The target is a YlxR domain-containing protein from Mycoplasmatota: MNEKNNYSRKCVVTNKIFPIDELIRFDYNKIENKVTLDLEKNKKGRGCYLLNNQELWTIFFSKKCLNRSFKTNLSSKDYEVLYKELEEVLWRKKQTE

The starting binder is an antibody Fv: VH: EVKLLESGPGLVAPSESLSITCTISGFSLKDYDMSWIRQPPGKGLEWLGVIETDGTTYFNSLFKSRLSITRDNSKSQVFLEMDSLQTDDTAMYYCAKDDDFQGLDYWGQGTSVTVSS VL: EIVMTQSPKFMSTSIGDRVNITCKATQNVILLVTWYQQKPGQSPQALIFLGGYRFTGVPARFTGSGSGTDFTLTINNVKSEDLADYFCLQYYSRPTTFGSGTKLEIK

Predicted complex (target, then binder):
């Protein structure tokens, strides 16, 4: 069940607080050492949040923020997968409007 | 509270070397890149170089043959060394925390270096 | 190397005025510009990052705008304590480079 959540989190890029529905969540599973895009905001790993703004996405991926945030060594291929998934989220939002 | 404090020799004779220590508190040095900047009297700011968390360095090409930057994370210290100083190297020297998204977000108070005989 | 052309070099203004300071980059830097205030005898203090986000504790009368190559720092309702030099910095690529500075004088 999708519940409306009225909580806020800090965007890792801007260091500012935003309502959760304006943020993109990345989830780190420490046991599997795996980062995934958490569209439904229901995964149980450590979270990292990014404001849904395309210029900030470019900065986020160019600076490899997840490596620092999760203290892990994601490859360029790992970032390509996450970026493509993020582009699909943007495309889906346009289709549902 | 984030603090950075530069400590240097004050006066240096021409052709001699400069060593400045930046002492850090209020954040974990091992997690951040650190930059050095200088400001000649009455002039603008000049970026000298950066040392990354893994010890990799990048220097401004104008100075790179004369510069060395090192870090000691266990002592929360970063070090700048500069060789063959001349009078136009007279400046205020700063260390700064180098942040991917905020740029140079915290600066030390600076240490004045005068190159004179 | 990315050159940051800052203007004006000098500005004299009155308390309550609005001031605009501009930086133009020779290449697209996305949003990776930070603005600094340097009061006489002090080290630089960060005001605005990513072209438009205020650092904690910076008064709301300081605003930043722009992206790409053209960036503006706006000081609304200038106060006497705003007497300082102002600098932009690009941190998109190394070497990191500063604008030449703007000296703001209060009449």

The site joins a helical face (Glu55, Leu56, Thr58, Ile59, Ser62, Lys63, Cys65, Arg68) to loop and strand residues (Val12 to Lys16, Leu51, Asn53). Antibody residues carry H: or L: and are numbered sequentially along each chain; unprefixed residues are the target's. Nothing here has been made or assayed, so all structures and outcomes are computed. Each design is compared with the template, the best so far.

What comes of phenylalanine in place of H:Asp31 and L:Tyr91, tyrosine in place of L:Phe49, and arginine in place of L:Leu50?

Predicted affinity falls sharply. With no reliable pose, new contacts cannot be read. In the template, L:Phe49 and L:Leu50 rest against Thr14, the leucine also against Val13, a patch that may suit arginine's charge poorly.

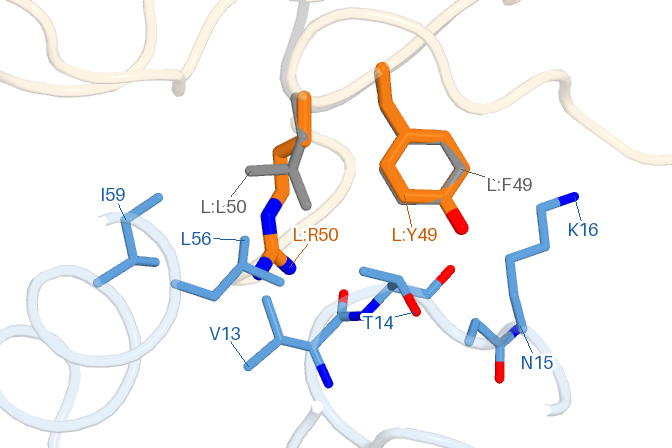
Substitutions at L:49 and L:50, overlaid on the template's pose near Val13 and Thr14, with old side chains gray, new ones orange and the target blue. In every panel, a dashed line is a polar contact in that particular model; a bond that most other predictions lack is treated as absent in the text.

How about glycine in place of H:Asp100, methionine in place of L:Leu32, and arginine in place of L:Tyr91?

Computed binding drops steeply, and the pose is uncertain. Glycine cannot keep the aspartate's salt bridge to Arg68, while arginine, replacing a tyrosine that grazes Lys63, may bring like charges together.

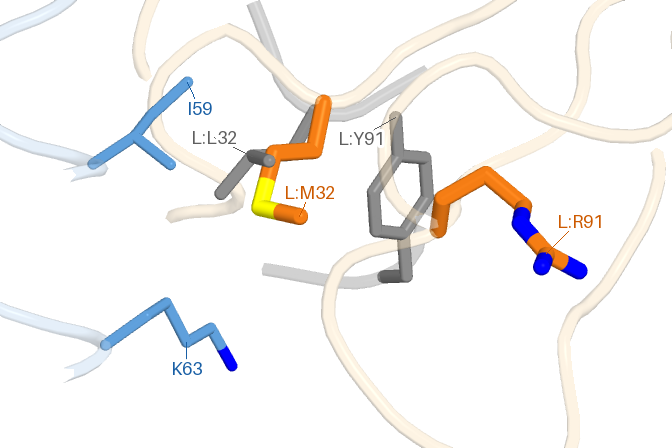
Methionine at L:32 and arginine at L:91, with Ile59 and Lys63.

What follows from histidine in place of L:Ile30, asparagine in place of L:Phe49, and tyrosine in place of L:Arg54?

By the model, this design is far less likely to bind. No dependable pose emerges, but polar groups replace the nonpolar ones covering Ile59 and Thr14, plausibly weakening both contacts.

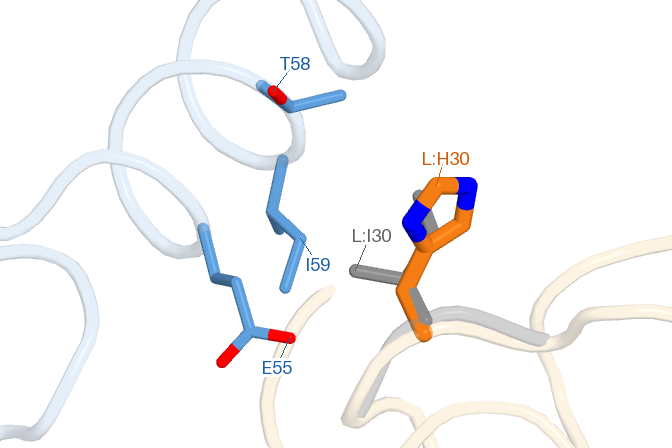
Histidine at L:30, overlaid on the template's pose near Thr58 and Ile59.

And glutamine in place of both H:Asp100 and L:Arg54, with leucine in place of H:Phe101?

Predicted affinity rises, and this becomes the template. H:Gln100 still lies against Lys63 but loses the Arg68 salt bridge. H:Leu101 keeps Val13, Lys63 and Cys65, giving up Val12 and Ile59. L:Gln54 retains the backbone hydrogen bond to Lys16. Removing a positive charge near that lysine may help, though the contacts alone do not explain the gain.

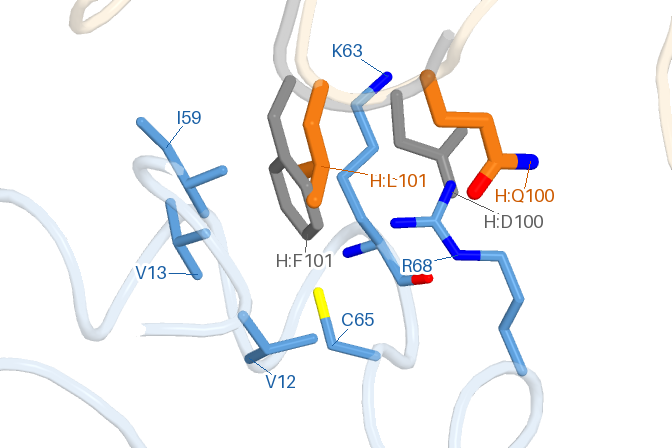
Leucine at H:101 and glutamine at H:100, with Val13, Lys63, Cys65 and Arg68.

What happens with valine in place of L:Leu32, asparagine in place of L:Phe49, leucine in place of L:Tyr53, and methionine in place of L:Gln54?

Computed binding goes down heavily, leaving no trustworthy pose. Both aromatic rings against Thr14 disappear, and valine has less reach toward Ile59, so lost packing is a possible cause.

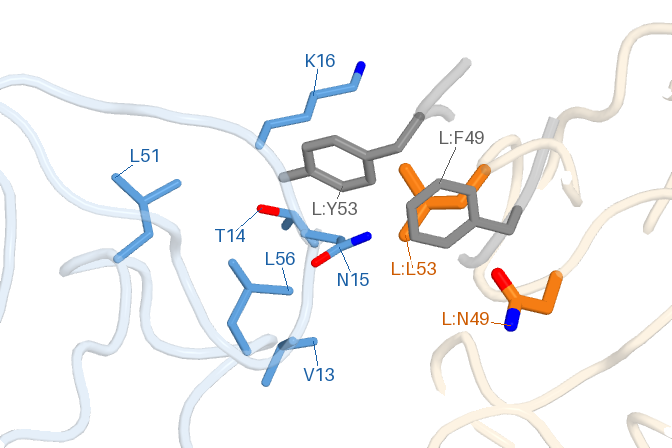
Leucine at L:53 and asparagine at L:49, with Thr14 and Leu56.

What of arginine in place of H:Gln100, valine in place of H:Gln102, leucine in place of L:Phe49, and phenylalanine in place of L:Leu50?

Predicted affinity decreases greatly, and the placement is unresolved. Arginine could repel Lys63, which H:Gln100 touches, and exchanging ring and branched side chains may spoil the fit over Val13 and Thr14.

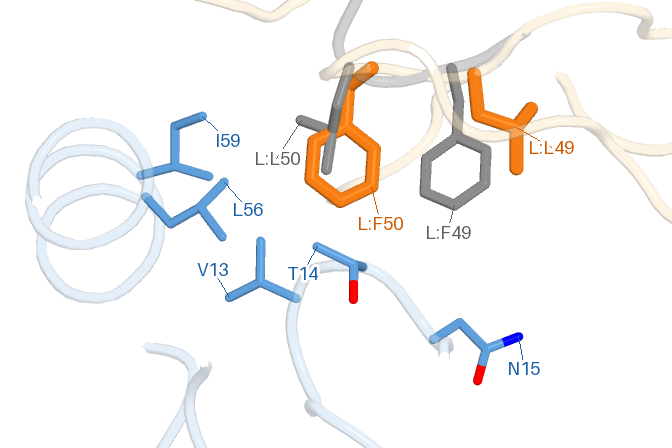
Phenylalanine at L:50 and leucine at L:49, overlaid on the template's pose near Val13 and Thr14.

How does the antibody fare with arginine in place of L:Ile30, glutamate in place of L:Leu31, phenylalanine in place of L:Tyr53, and tryptophan in place of L:Gln54?

The model finds it much less likely to bind and cannot place it firmly. Charges replace hydrophobic residues lying on Ile59, and the glutamate may also repel Glu55, a neighbor of L:Leu31.

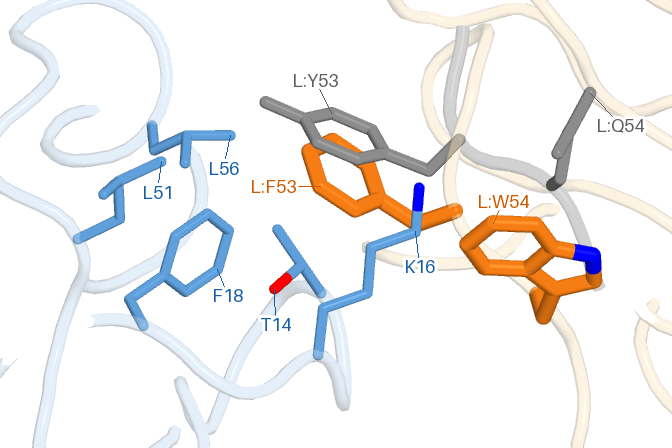
Phenylalanine at L:53 and tryptophan at L:54, with Thr14 and Lys16.

What about arginine in place of L:Ile30, valine in place of L:Phe49, and glutamine in place of L:Tyr53?

There is a large fall in predicted affinity. The pose is unclear, but the substitutions remove nonpolar cover from Ile59 and both rings from Thr14, and either loss could matter.

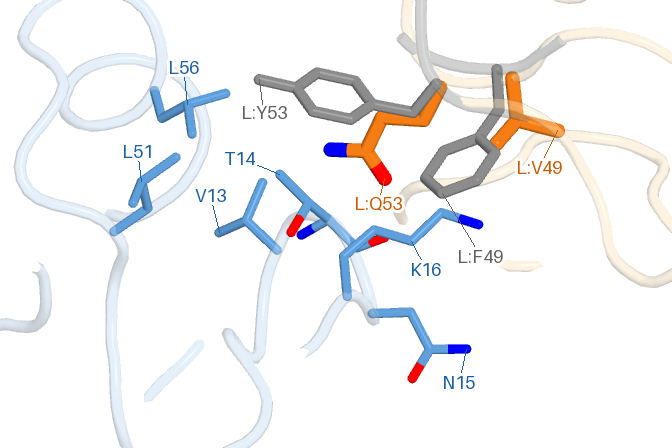
Glutamine at L:53 and valine at L:49, overlaid on the template's pose near Thr14.

What results from tryptophan in place of L:Phe49 and L:Phe55, with phenylalanine in place of L:Leu50?

Computed binding goes far down, with no convincing pose. The originals meet Thr14, Lys16 (only faintly) and Val13, respectively. Every replacement is larger, suggesting crowding: hydrophobicity alone seems insufficient here.

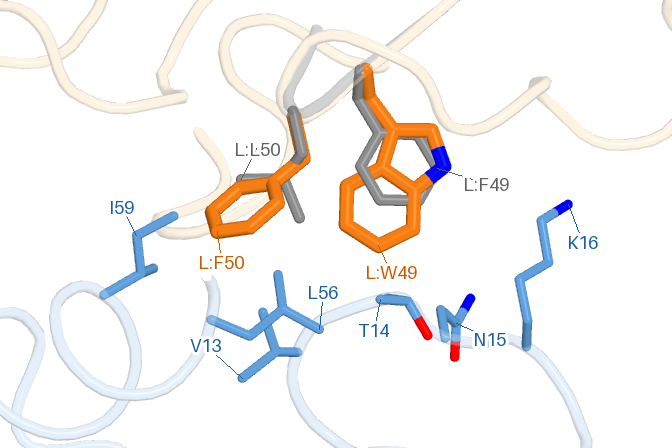
Phenylalanine at L:50 and tryptophan at L:49, overlaid on the template's pose near Val13 and Thr14.

And threonine in place of H:Gln100, glutamate in place of H:Gln102, asparagine in place of L:Phe49, and methionine in place of L:Leu50?

Predicted affinity falls a long way, and no pose is credible. H:Gln102 only brushes Asn15, so likelier causes are the missing ring at Thr14 or threonine's shorter reach toward Lys63.

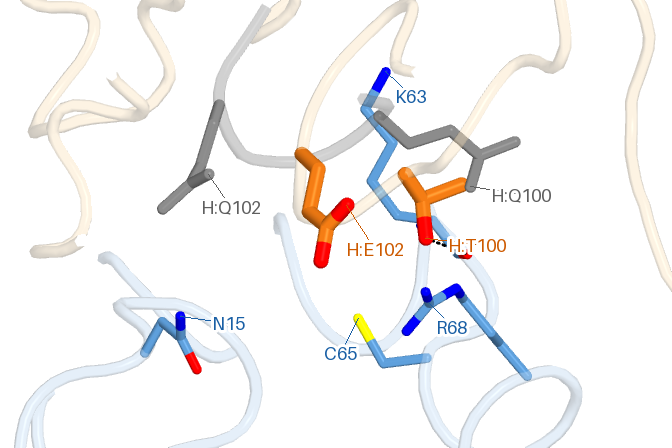
Threonine at H:100 and glutamate at H:102, with Asn15 and Lys63.

What is the effect of phenylalanine in place of L:Leu32, L:Tyr53 and L:Gln54, plus serine in place of L:Tyr91?

Binding becomes far less likely, by the model, and the pose is in doubt. A ring may crowd Ile59 where L:Leu32 sat, and L:53 loses its hydroxyl, but these effects cannot be separated.

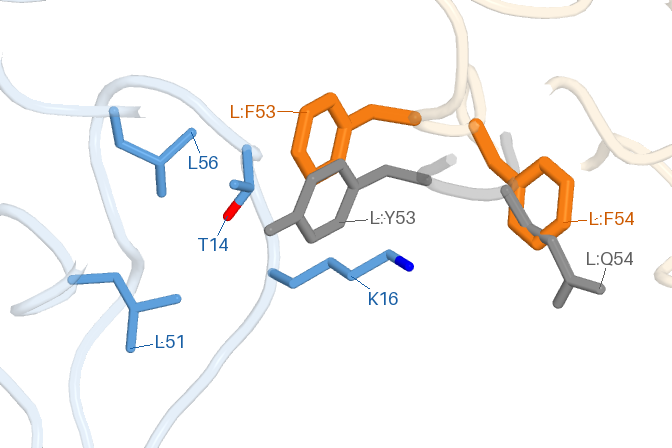
Phenylalanines at L:53 and L:54, with Thr14 and Lys16.

How about phenylalanine in place of L:Leu31 and L:Leu32, glutamate in place of L:Leu50, and glutamine in place of L:Tyr53?

Predicted affinity decreases steeply, with no settled pose. Bulkier rings replace the leucines on Ile59, while polar groups replace the packing on Val13 and Thr14, where burying glutamate could be costly.

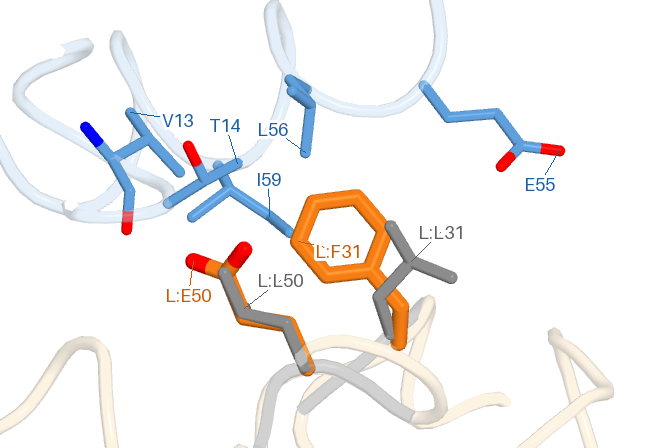
Phenylalanine at L:31 and glutamate at L:50, overlaid on the template's pose near Val13 and Ile59.

What comes of threonine in place of H:Lys30, aspartate in place of L:Leu32, arginine in place of L:Tyr92, and serine in place of L:Thr96?

Computed binding goes up, making this the template. L:32 trades packing on Ile59 for a salt bridge to Lys63. H:Gln100 gains a backbone hydrogen bond to that lysine, while H:Leu101 loses touch with it. The polar contacts may outweigh L:Arg92, newly placing a like charge near Lys63, though no substitution is tested alone. H:30 and L:96 make no lasting target contact before or after.

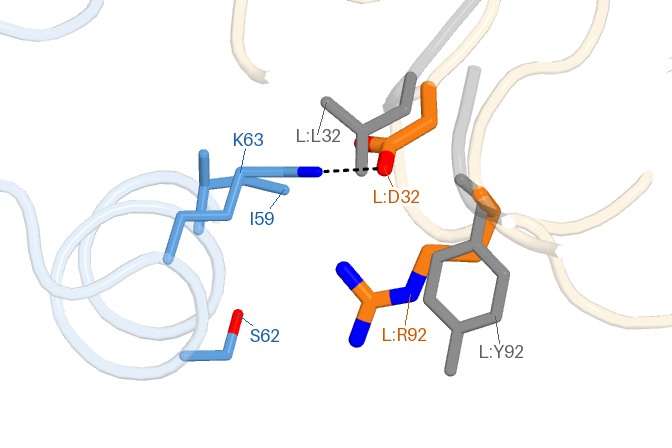
Aspartate at L:32 and arginine at L:92, with Ile59 and Lys63.

What follows from proline in place of H:Leu101, isoleucine in place of L:Asp32, and valine in place of L:Tyr53?

Predicted affinity falls markedly, and the pose is unreliable. Isoleucine cannot form the Lys63 salt bridge, valine offers Thr14 and Leu56 less surface, and proline may bend the loop touching Val13 and Cys65.

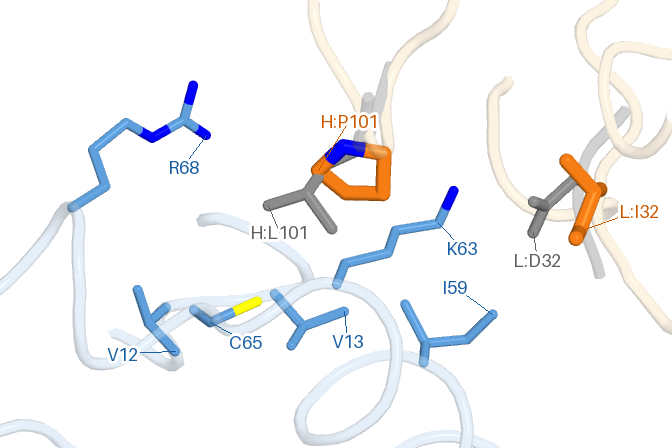
Proline at H:101 and isoleucine at L:32, overlaid on the template's pose near Val13, Lys63 and Cys65.

And isoleucine in place of H:Leu101, glutamine in place of L:Leu31, asparagine in place of L:Asp32, and threonine in place of L:Phe49?

Computed binding goes down sharply, without a firm pose. Asparagine resembles aspartate but lacks its charge for Lys63. Packing on Ile59 and Thr14 may suffer too.

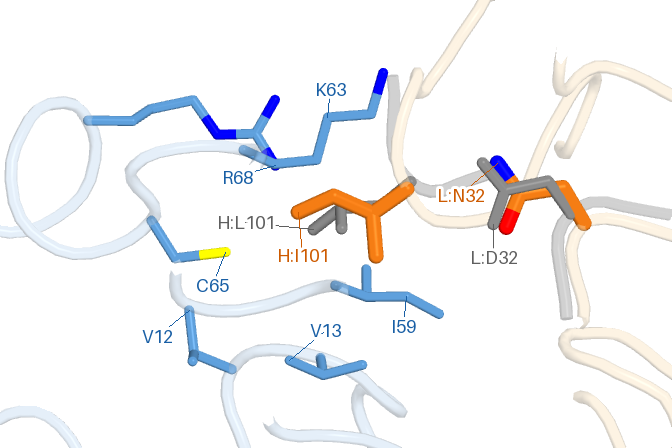
Isoleucine at H:101 and asparagine at L:32, with Val13, Lys63 and Cys65.

The best design overall carries H:Thr30, H:Gln100, H:Leu101, L:Asp32, L:Gln54, L:Arg92 and L:Ser96. Its predicted affinity is far above the start's, with moderate confidence in the modelled interface: VH: EVKLLESGPGLVAPSESLSITCTISGFSLTDYDMSWIRQPPGKGLEWLGVIETDGTTYFNSLFKSRLSITRDNSKSQVFLEMDSLQTDDTAMYYCAKDDQLQGLDYWGQGTSVTVSS VL: EIVMTQSPKFMSTSIGDRVNITCKATQNVILDVTWYQQKPGQSPQALIFLGGYQFTGVPARFTGSGSGTDFTLTINNVKSEDLADYFCLQYRSRPSTFGSGTKLEIK

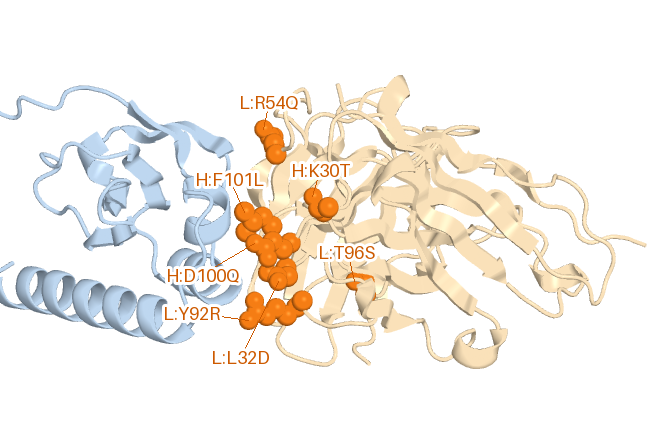
The final complex, with the target pale blue, the binder pale orange and substituted side chains as orange spheres.

What does this target want from a binder?

The predictions favor aliphatic side chains at L:30, L:31 and L:50 around Ile59, leucine at H:101 against Val13 and Cys65, and L:Phe49 and L:Tyr53 over Thr14. Polar partners complete the interface: L:Asp32 and H:Gln100 for Lys63, H:Asp99 for Arg68, L:Ser67 for Glu55, and a backbone hydrogen bond between L:Gln54 and Lys16. They disfavor charge or extra bulk on the nonpolar patches, and losing the acid at L:32. Every design altering L:Phe49, L:Leu50 or L:Tyr53 fares far worse in the model, though always alongside other substitutions.